# Editing a nanobody against methionine–tRNA ligase

Target, methionine–tRNA ligase (possibly a single domain): MMDNITFEDFQKMDLRVAEIISCEDVEGADKLYKLTIDVGEVRTIVAGIKQFYKKEALVGKKIVVVANLEPRKIRGIMSHGMLLAASNDSHTSVVLLTLDKDIASGSRIS

Starting nanobody: DVQLQASGGGSVQAGGSLRLSCVASQNISRFEPAGWYRQVPGSQRERVALIYKEITRYAGSVEGRFTISRDNAKNSIYLQMNNLKPEDSAVYYCRAGLQGGYWGQGTQVTVSS

Modelled complex:
């Protein structure tokens, strides 16, 4: 069970629309993709969605990203942000959050 | 470090064209992605164009009028600006590289009605 947060705490997250512009395998990692995303600027993120999505289904897709997450090194790759996805408790189903209608990459989400 | 030199700005009447150039001090092919941004005084820089490999993206306000291109042999990024409007007046900056990358110096574009 998680505590309530303030609206001010929620506003600390820089949530943005991003477009996946390329998708690469990560050497030796069967669960990870290296994604190049356009979030108003172009970045690399590492995401554990390989078992749920083929590359072809990802390129061009608009997703939701936390753009101000502290960078993390994952399998030798610096990841600059984190995509949001819904999953069931067993993690046998992982579904990306996307936009219902088209909007510019880098748009704020609140 | 890497230096980006933007040029090609100037004054032009509405409906005119300009071509901006951005030359890198090192091999630009190592600095994917690349883009053009513009800024009017008192505003934040806004992206007008992006190029990454074969992929291009444009701000809605310039789509169909501006074309970004890249020539790795000449170590350059270009912005062809056609059918210019007074609202396109701004200082234009090139940018190259991931996660913030490097910025060029600005070049002024002024479009008169």
């Amino acid at each position: 069970m998680m505590d309530n947060i303030t609206f001010e705490d929620f506003q600390k997250m820089d949530l943005r629309v991003a477009e996946i512009i390329s998708c690469e395998d990560v050497e030796g990692a069967d669960k990870l993709y290296k994604l190049t995303i356009d979030v108003g600027e172009v970045r690399t993120i590492v995401a554990g969605i390989k078992q749920f999505y083929k590359k072809e289904a990802l390129v061009g897709k608009k997703i939701v990203v936390v753009a101000n997450l502290e960078p993390r090194k994952i399998r030798g790759i610096m990841s600059h942000g984190m995509l949001l996805a819904a999953s069931n408790d067993s993690h046998t189903s992982v579904v990306l959050l996307t936009l219902d209608k088209d909007i510019a990459s880098g748009s704020r989400i609140s | 470090d890497v230096q980006l030199q933007a040029s090609g700005g100037g004054s032009v009447q509405a409906g005119g064209s300009l071509r901006l150039s951005c030359v890198a001090s090192q091999n630009i092919s190592r600095f994917e992605p690349a883009g053009w941004y513009r800024q009017v005084p008192g505003s934040q820089r806004e992206r007008v164009a992006l190029i990454y490999k074969e992929i291009t993206r444009y701000a809605g306000s310039v789509e169909g009028r501006f074309t970004i291109s890249r020539d790795n042999a000449k170590n350059s990024i270009y912005l062809q600006m056609n059918n210019l409007k007074p609202e396109d007046s701004a200082v234009y900056y090139c940018r190259a590289g991931l996660q913030g990358g490097y910025w060029g110096q600005g070049t002024q574009v002024t479009v008169s009605s």

The site lay mainly on target strands, where hydrophobic Ile21 and Val42 sat near Thr36 and the acidic Glu19, Asp38 and Glu41. The nanobody met it with all three CDRs, while its framework Tyr37 hydrogen-bonded to the backbone of target Gly40 and its Arg47 formed a salt bridge with Asp38. Numbering runs sequentially along each chain rather than following an antibody scheme.

All structures and effects here were computed, and none was measured in an experiment. Edits refer to the nanobody, and each design was compared with the baseline, the best design up to that point.

## Across the CDR loops

Design 1 combined Y52W and I55P in CDR2 with L98T and G100A in CDR3. Originally, Tyr52 lay against target Ile21 and Thr36, Ile55 against Ile21, and Leu98 against Val42 and Arg43, while Gly100 grazed Glu41. The edits were predicted to diminish binding. No reliable placement emerged, so the cause could not be traced.

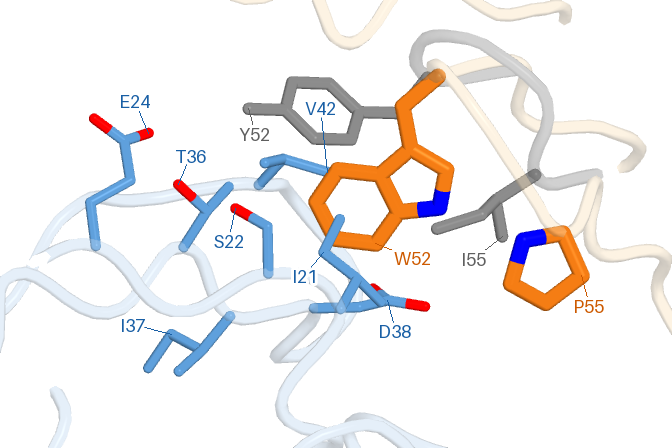
Y52W and I55P overlaid on the earlier pose near Ile21 and Thr36, with old side chains gray, new ones orange and target residues blue. Each close-up shows one of several predicted models, with close polar atoms joined by dashes; the discussion ignores those that don't recur across predictions.

Design 2 made P33S, Y52F, L98N and Q99E. CDR1's Pro33 had rested on target Val42, and CDR3's Gln99 had formed a backbone-to-backbone hydrogen bond with Val42 while touching Arg43 and His80. The set was predicted to be harmless but no improvement, and was not kept. Phe52 added contact with Val42, and Glu99 bonded to the backbone of Thr44 instead of Val42. Ser33 only brushed Val42, Asn98 lost Arg43, and Tyr37 lost its bond to Gly40. Gains and losses may have cancelled.

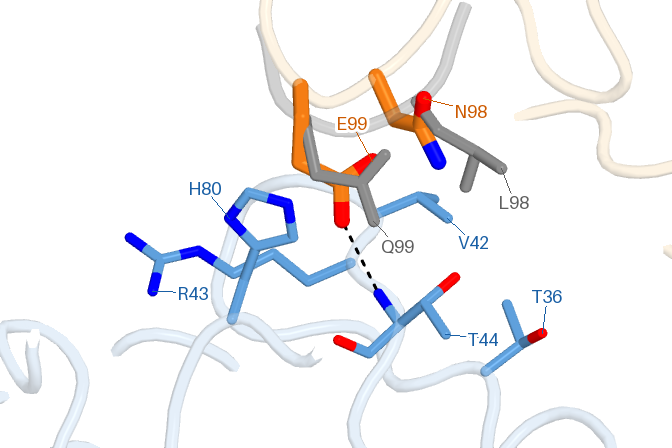
Q99E and L98N beside target Val42, Arg43, Thr44 and His80.

Design 3 applied Y52I, I55L, L98V and G100F to residues facing target Ile21, Thr36, Val42, Arg43 and, marginally, Glu41. It was a poorer predicted binder, with no dependable pose. Every replacement was hydrophobic, suggesting that hydrophobicity without the appropriate shape was insufficient.

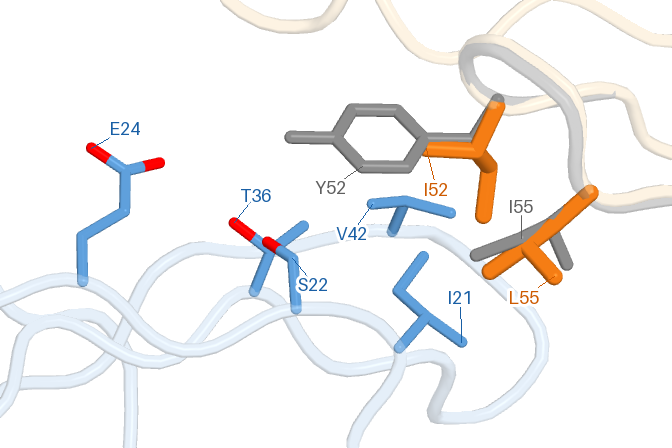
Y52I and I55L overlaid on the earlier pose near target Ile21 and Thr36.

Design 4 carried L50K, R57D, R95S and L98F. Both leucines had touched target Val42, while Arg57 and Arg95 had formed salt bridges with Glu19 and Glu41, respectively. The result was a predicted loss, and the binder's position became uncertain. Removing positive partners for these acids, and putting an aspartate near Glu19, plausibly contributed.

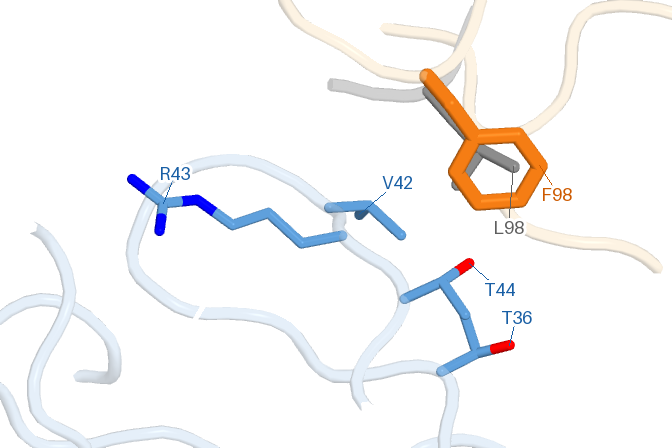
L98F overlaid on the earlier pose near target Val42 and Arg43.

Design 5 made Q99E alone, charging the residue that met target Val42, Arg43 and His80. The modelled interface deteriorated and lacked a credible pose. Since Glu99 had been accommodated in design 2, its effect apparently depended on the accompanying edits.

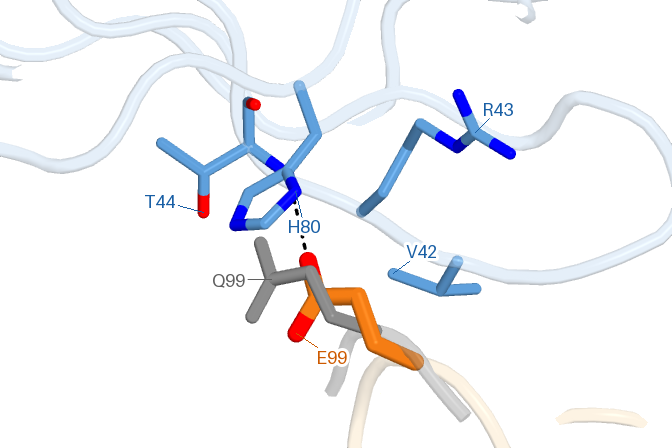
Q99E near target Val42, Arg43, Thr44 and His80.

## CDR2 against Ile21, Thr36 and Val42

Design 6, Y52P, replaced the aromatic ring covering target Ile21 and Thr36. This was predicted to be harmful, and no trustworthy complex formed in the model. Proline has little reach and may also have distorted the loop.

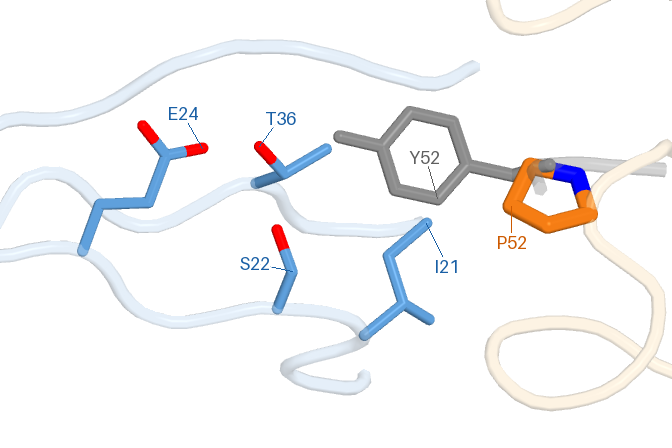
Y52P overlaid on the earlier pose near target Ile21 and Thr36.

Design 7, L50H, changed a leucine resting on target Val42. Predicted binding fell, leaving the pose unresolved. A rigid, polar imidazole probably suited the valine less well than leucine did.

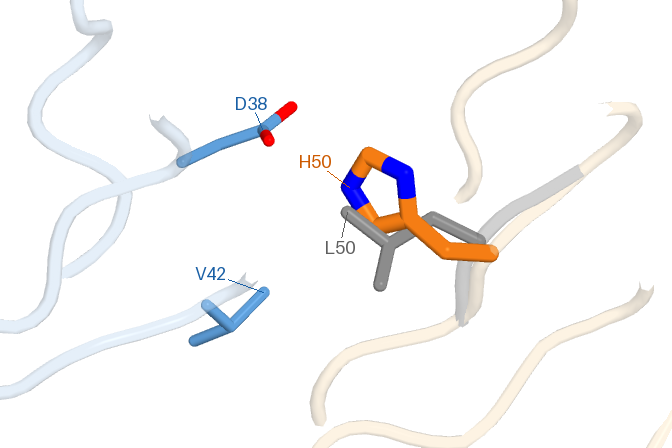
L50H overlaid on the earlier pose near target Asp38 and Val42.

Design 8 returned to the tyrosine over target Ile21 and Thr36 with Y52L. This brought a predicted loss and no settled binding mode. Leucine is hydrophobic but may have lacked the broad, flat face needed there.

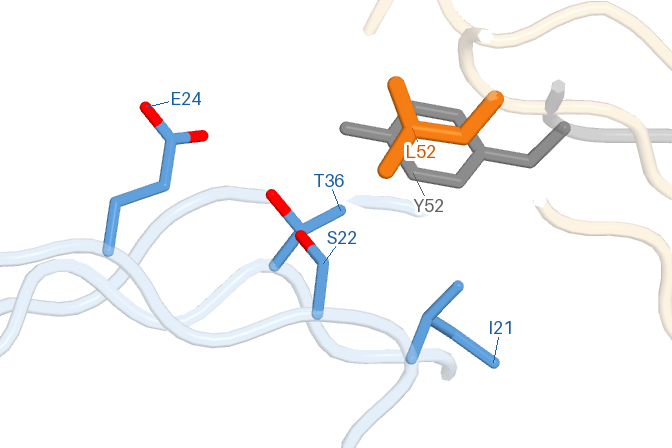
Y52L near target Ile21, Ser22 and Thr36.

Design 9, Y52W, enlarged the ring at that same Ile21 and Thr36 contact. It was a poorer predicted binder and could not be placed reliably. Aromatic character alone was apparently not enough, perhaps because the indole was too bulky.

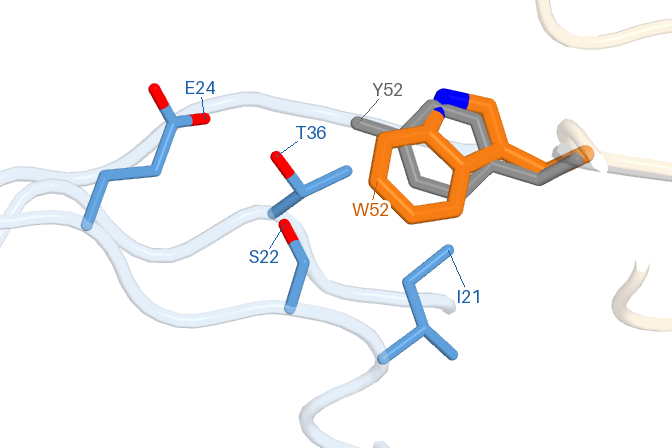
Y52W near target Ile21, Ser22 and Thr36.

## The acidic residues and the Val42–Thr44 strand

Design 10 combined P33A, Y52F, R57K and Q99D. The old residues had touched target Val42 (Pro33), Ile21 and Thr36 (Tyr52), Glu19 (Arg57), and Val42, Arg43 and His80 (Gln99). The set was predicted to boost binding, and all four edits entered the baseline.

Ala33 kept the Val42 contact, Phe52 additionally reached Ser22, and Lys57 formed salt bridges with both Glu19 and Asp38. Asp99 retained its predecessor's contacts and hydrogen-bonded to the backbone and side chain of Thr44. The added polar interactions may have outweighed Ile55 loosening from Ile21 and Leu98 leaving Arg43, though no edit could be credited individually.

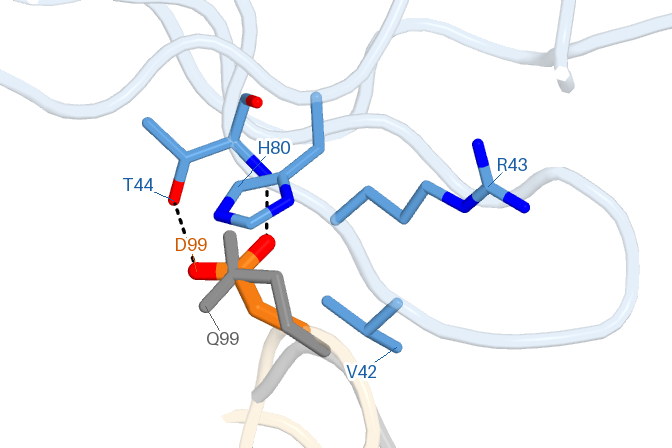
Q99D beside target Val42, Arg43, Thr44 and His80.

Design 11 made L50I, F52Q, I55Y and L98Y. Both leucines had contacted target Val42, Phe52 had covered Ile21, Ser22 and Thr36, and Ile55 had only skimmed Ile21. The predicted loss was large, with no convincing pose. Replacing the ring at 52 with a polar amide was a likely contributor, but was not tested separately.

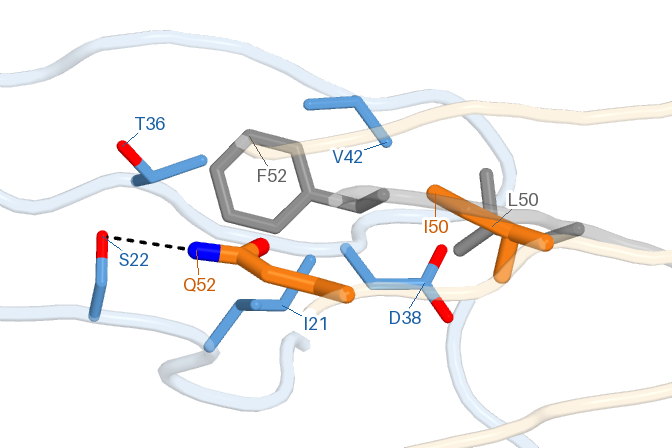
F52Q and L50I near target Ile21, Thr36 and Val42.

Design 12 made F52T alone, exchanging the ring over target Ile21, Ser22 and Thr36 for a small polar group. The modelled interface deteriorated sharply and lost its defined pose. Threonine was probably too short to cover this patch.

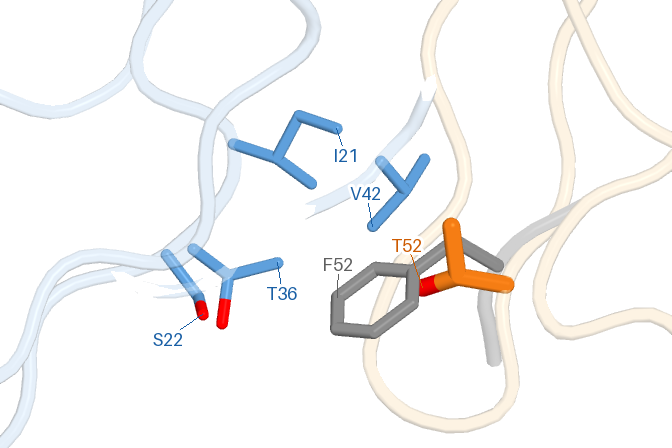
F52T near target Ile21, Ser22, Thr36 and Val42.

Design 13 carried R30S, F52Y, K57R and D99E. Arg30 in CDR1 had no persistent target contact, Phe52 lay over the Ile21 patch, Lys57 paired with Glu19 and Asp38, and Asp99 bonded to Val42 and Thr44. These edits were predicted to diminish binding.

Ser30 also made no steady contact. Tyr52 traded Ser22 for Val42 and hydrogen-bonded to Thr36, and Leu50 gained contact with Asp38. However, Arg57 bridged only to Glu19, and Glu99 lost the bond to the Thr44 side chain while keeping the backbone bonds. The longer side chains at 57 and 99 may have positioned their charges less well.

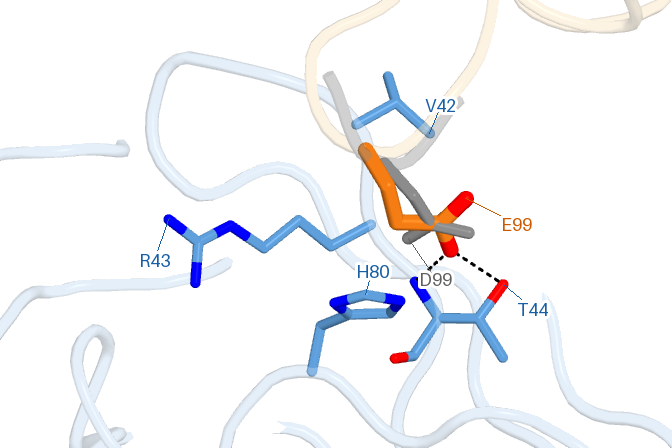
D99E beside target Val42, Arg43, Thr44 and His80.

Design 14 combined K53R, I55L, L98A and D99Y. In CDR2, Lys53 and Ile55 had only grazed target Glu24 and Ile21, respectively. In CDR3, Leu98 had touched Val42, and Asp99 had engaged Val42, Arg43, Thr44 and His80. The modelled interface improved, and this design became the baseline.

Arg53 formed a salt bridge with Glu24, Leu55 settled against Ile21, and Ala98 still reached Val42. Tyr99 gave up the Thr44 hydrogen bonds but kept the other contacts. Closer engagement by CDR2 may have outweighed that loss.

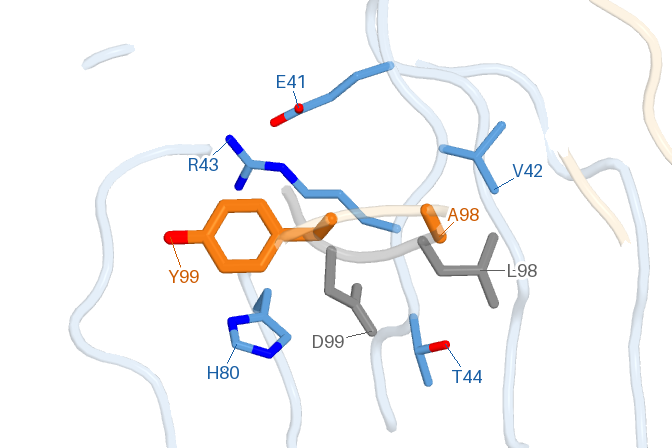
D99Y and L98A near target Val42, Arg43, Thr44 and His80.

Design 15 made Y99D alone, restoring aspartate where tyrosine had met target Val42, Arg43 and His80. The edit was predicted to be helpful and was carried forward. Asp99 kept those contacts and regained hydrogen bonds to the backbone and side chain of Thr44, which its short carboxylate seemed well placed to accept. This also implied that design 14's predicted gain came from its other three edits as a group.

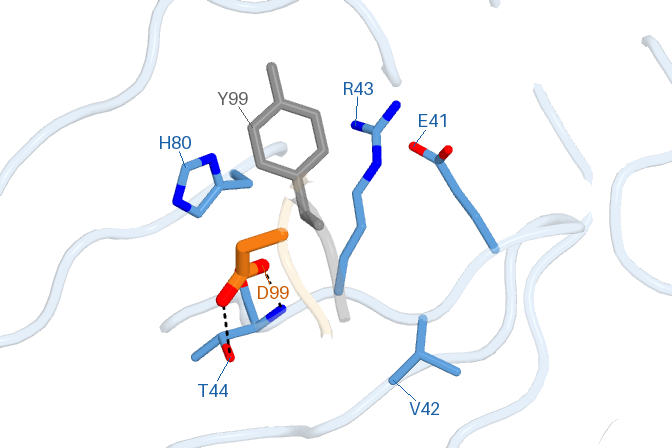
Y99D beside target Val42, Arg43, Thr44 and His80.

Design 16, F52Y, added a hydroxyl to the ring over target Ile21, Ser22 and Thr36. Predicted binding was essentially unchanged, so Phe52 stayed. Tyr52 preserved the contacts and hydrogen-bonded to Ser22, suggesting that the ring mattered more than the hydroxyl.

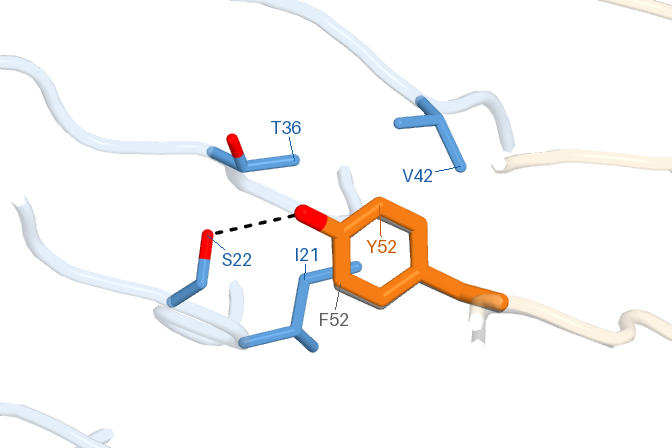
F52Y near target Ile21, Ser22, Thr36 and Val42.

## The whole interface

Design 15 was the best overall, a far better predicted binder than the start, with a confidently modelled interface. It carried P33A, Y52F, K53R, I55L, R57K, L98A and Q99D.

Final nanobody: DVQLQASGGGSVQAGGSLRLSCVASQNISRFEAAGWYRQVPGSQRERVALIFRELTKYAGSVEGRFTISRDNAKNSIYLQMNNLKPEDSAVYYCRAGADGGYWGQGTQVTVSS

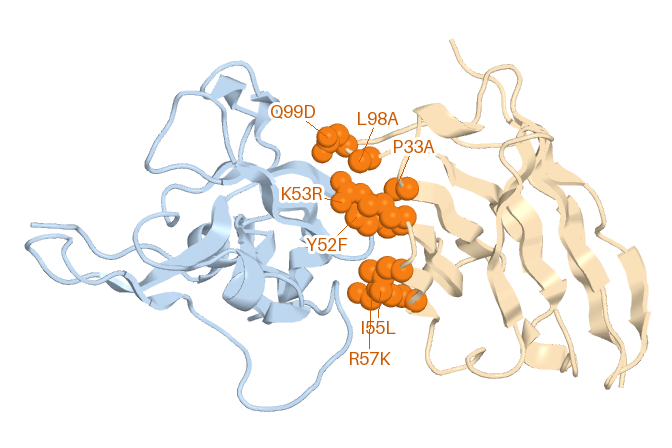
The final complex, with the target pale blue, the nanobody pale orange and side chains differing from the start shown as orange spheres.

The predictions favored phenylalanine or tyrosine at binder position 52, covering target Ile21, Ser22 and Thr36, with Leu55 alongside on Ile21. Target Val42 was best served by nonpolar neighbors: Leu50, with alanine sufficient at 33 and 98. At 99 they favored aspartate, which added hydrogen bonds to Thr44 while the backbone stayed paired with Val42.

The best model also met the target's acids with positive side chains: Arg53 for Glu24, Lys57 for Glu19 and Asp38, Arg47 for Asp38, and Arg95 for Glu41. Lys57 additionally hydrogen-bonded to target Ser105, and Tyr37 held the Gly40 backbone. Support for the choices at 33, 53, 55, 57, 95 and 98 came only from combined edits, and 37 and 47 were never varied.

The predictions argued against tryptophan, leucine, proline or threonine at 52, histidine at 50, and glutamate or tyrosine in place of Asp99. More tentatively, they discouraged removing the positive charges that faced the target's acidic residues.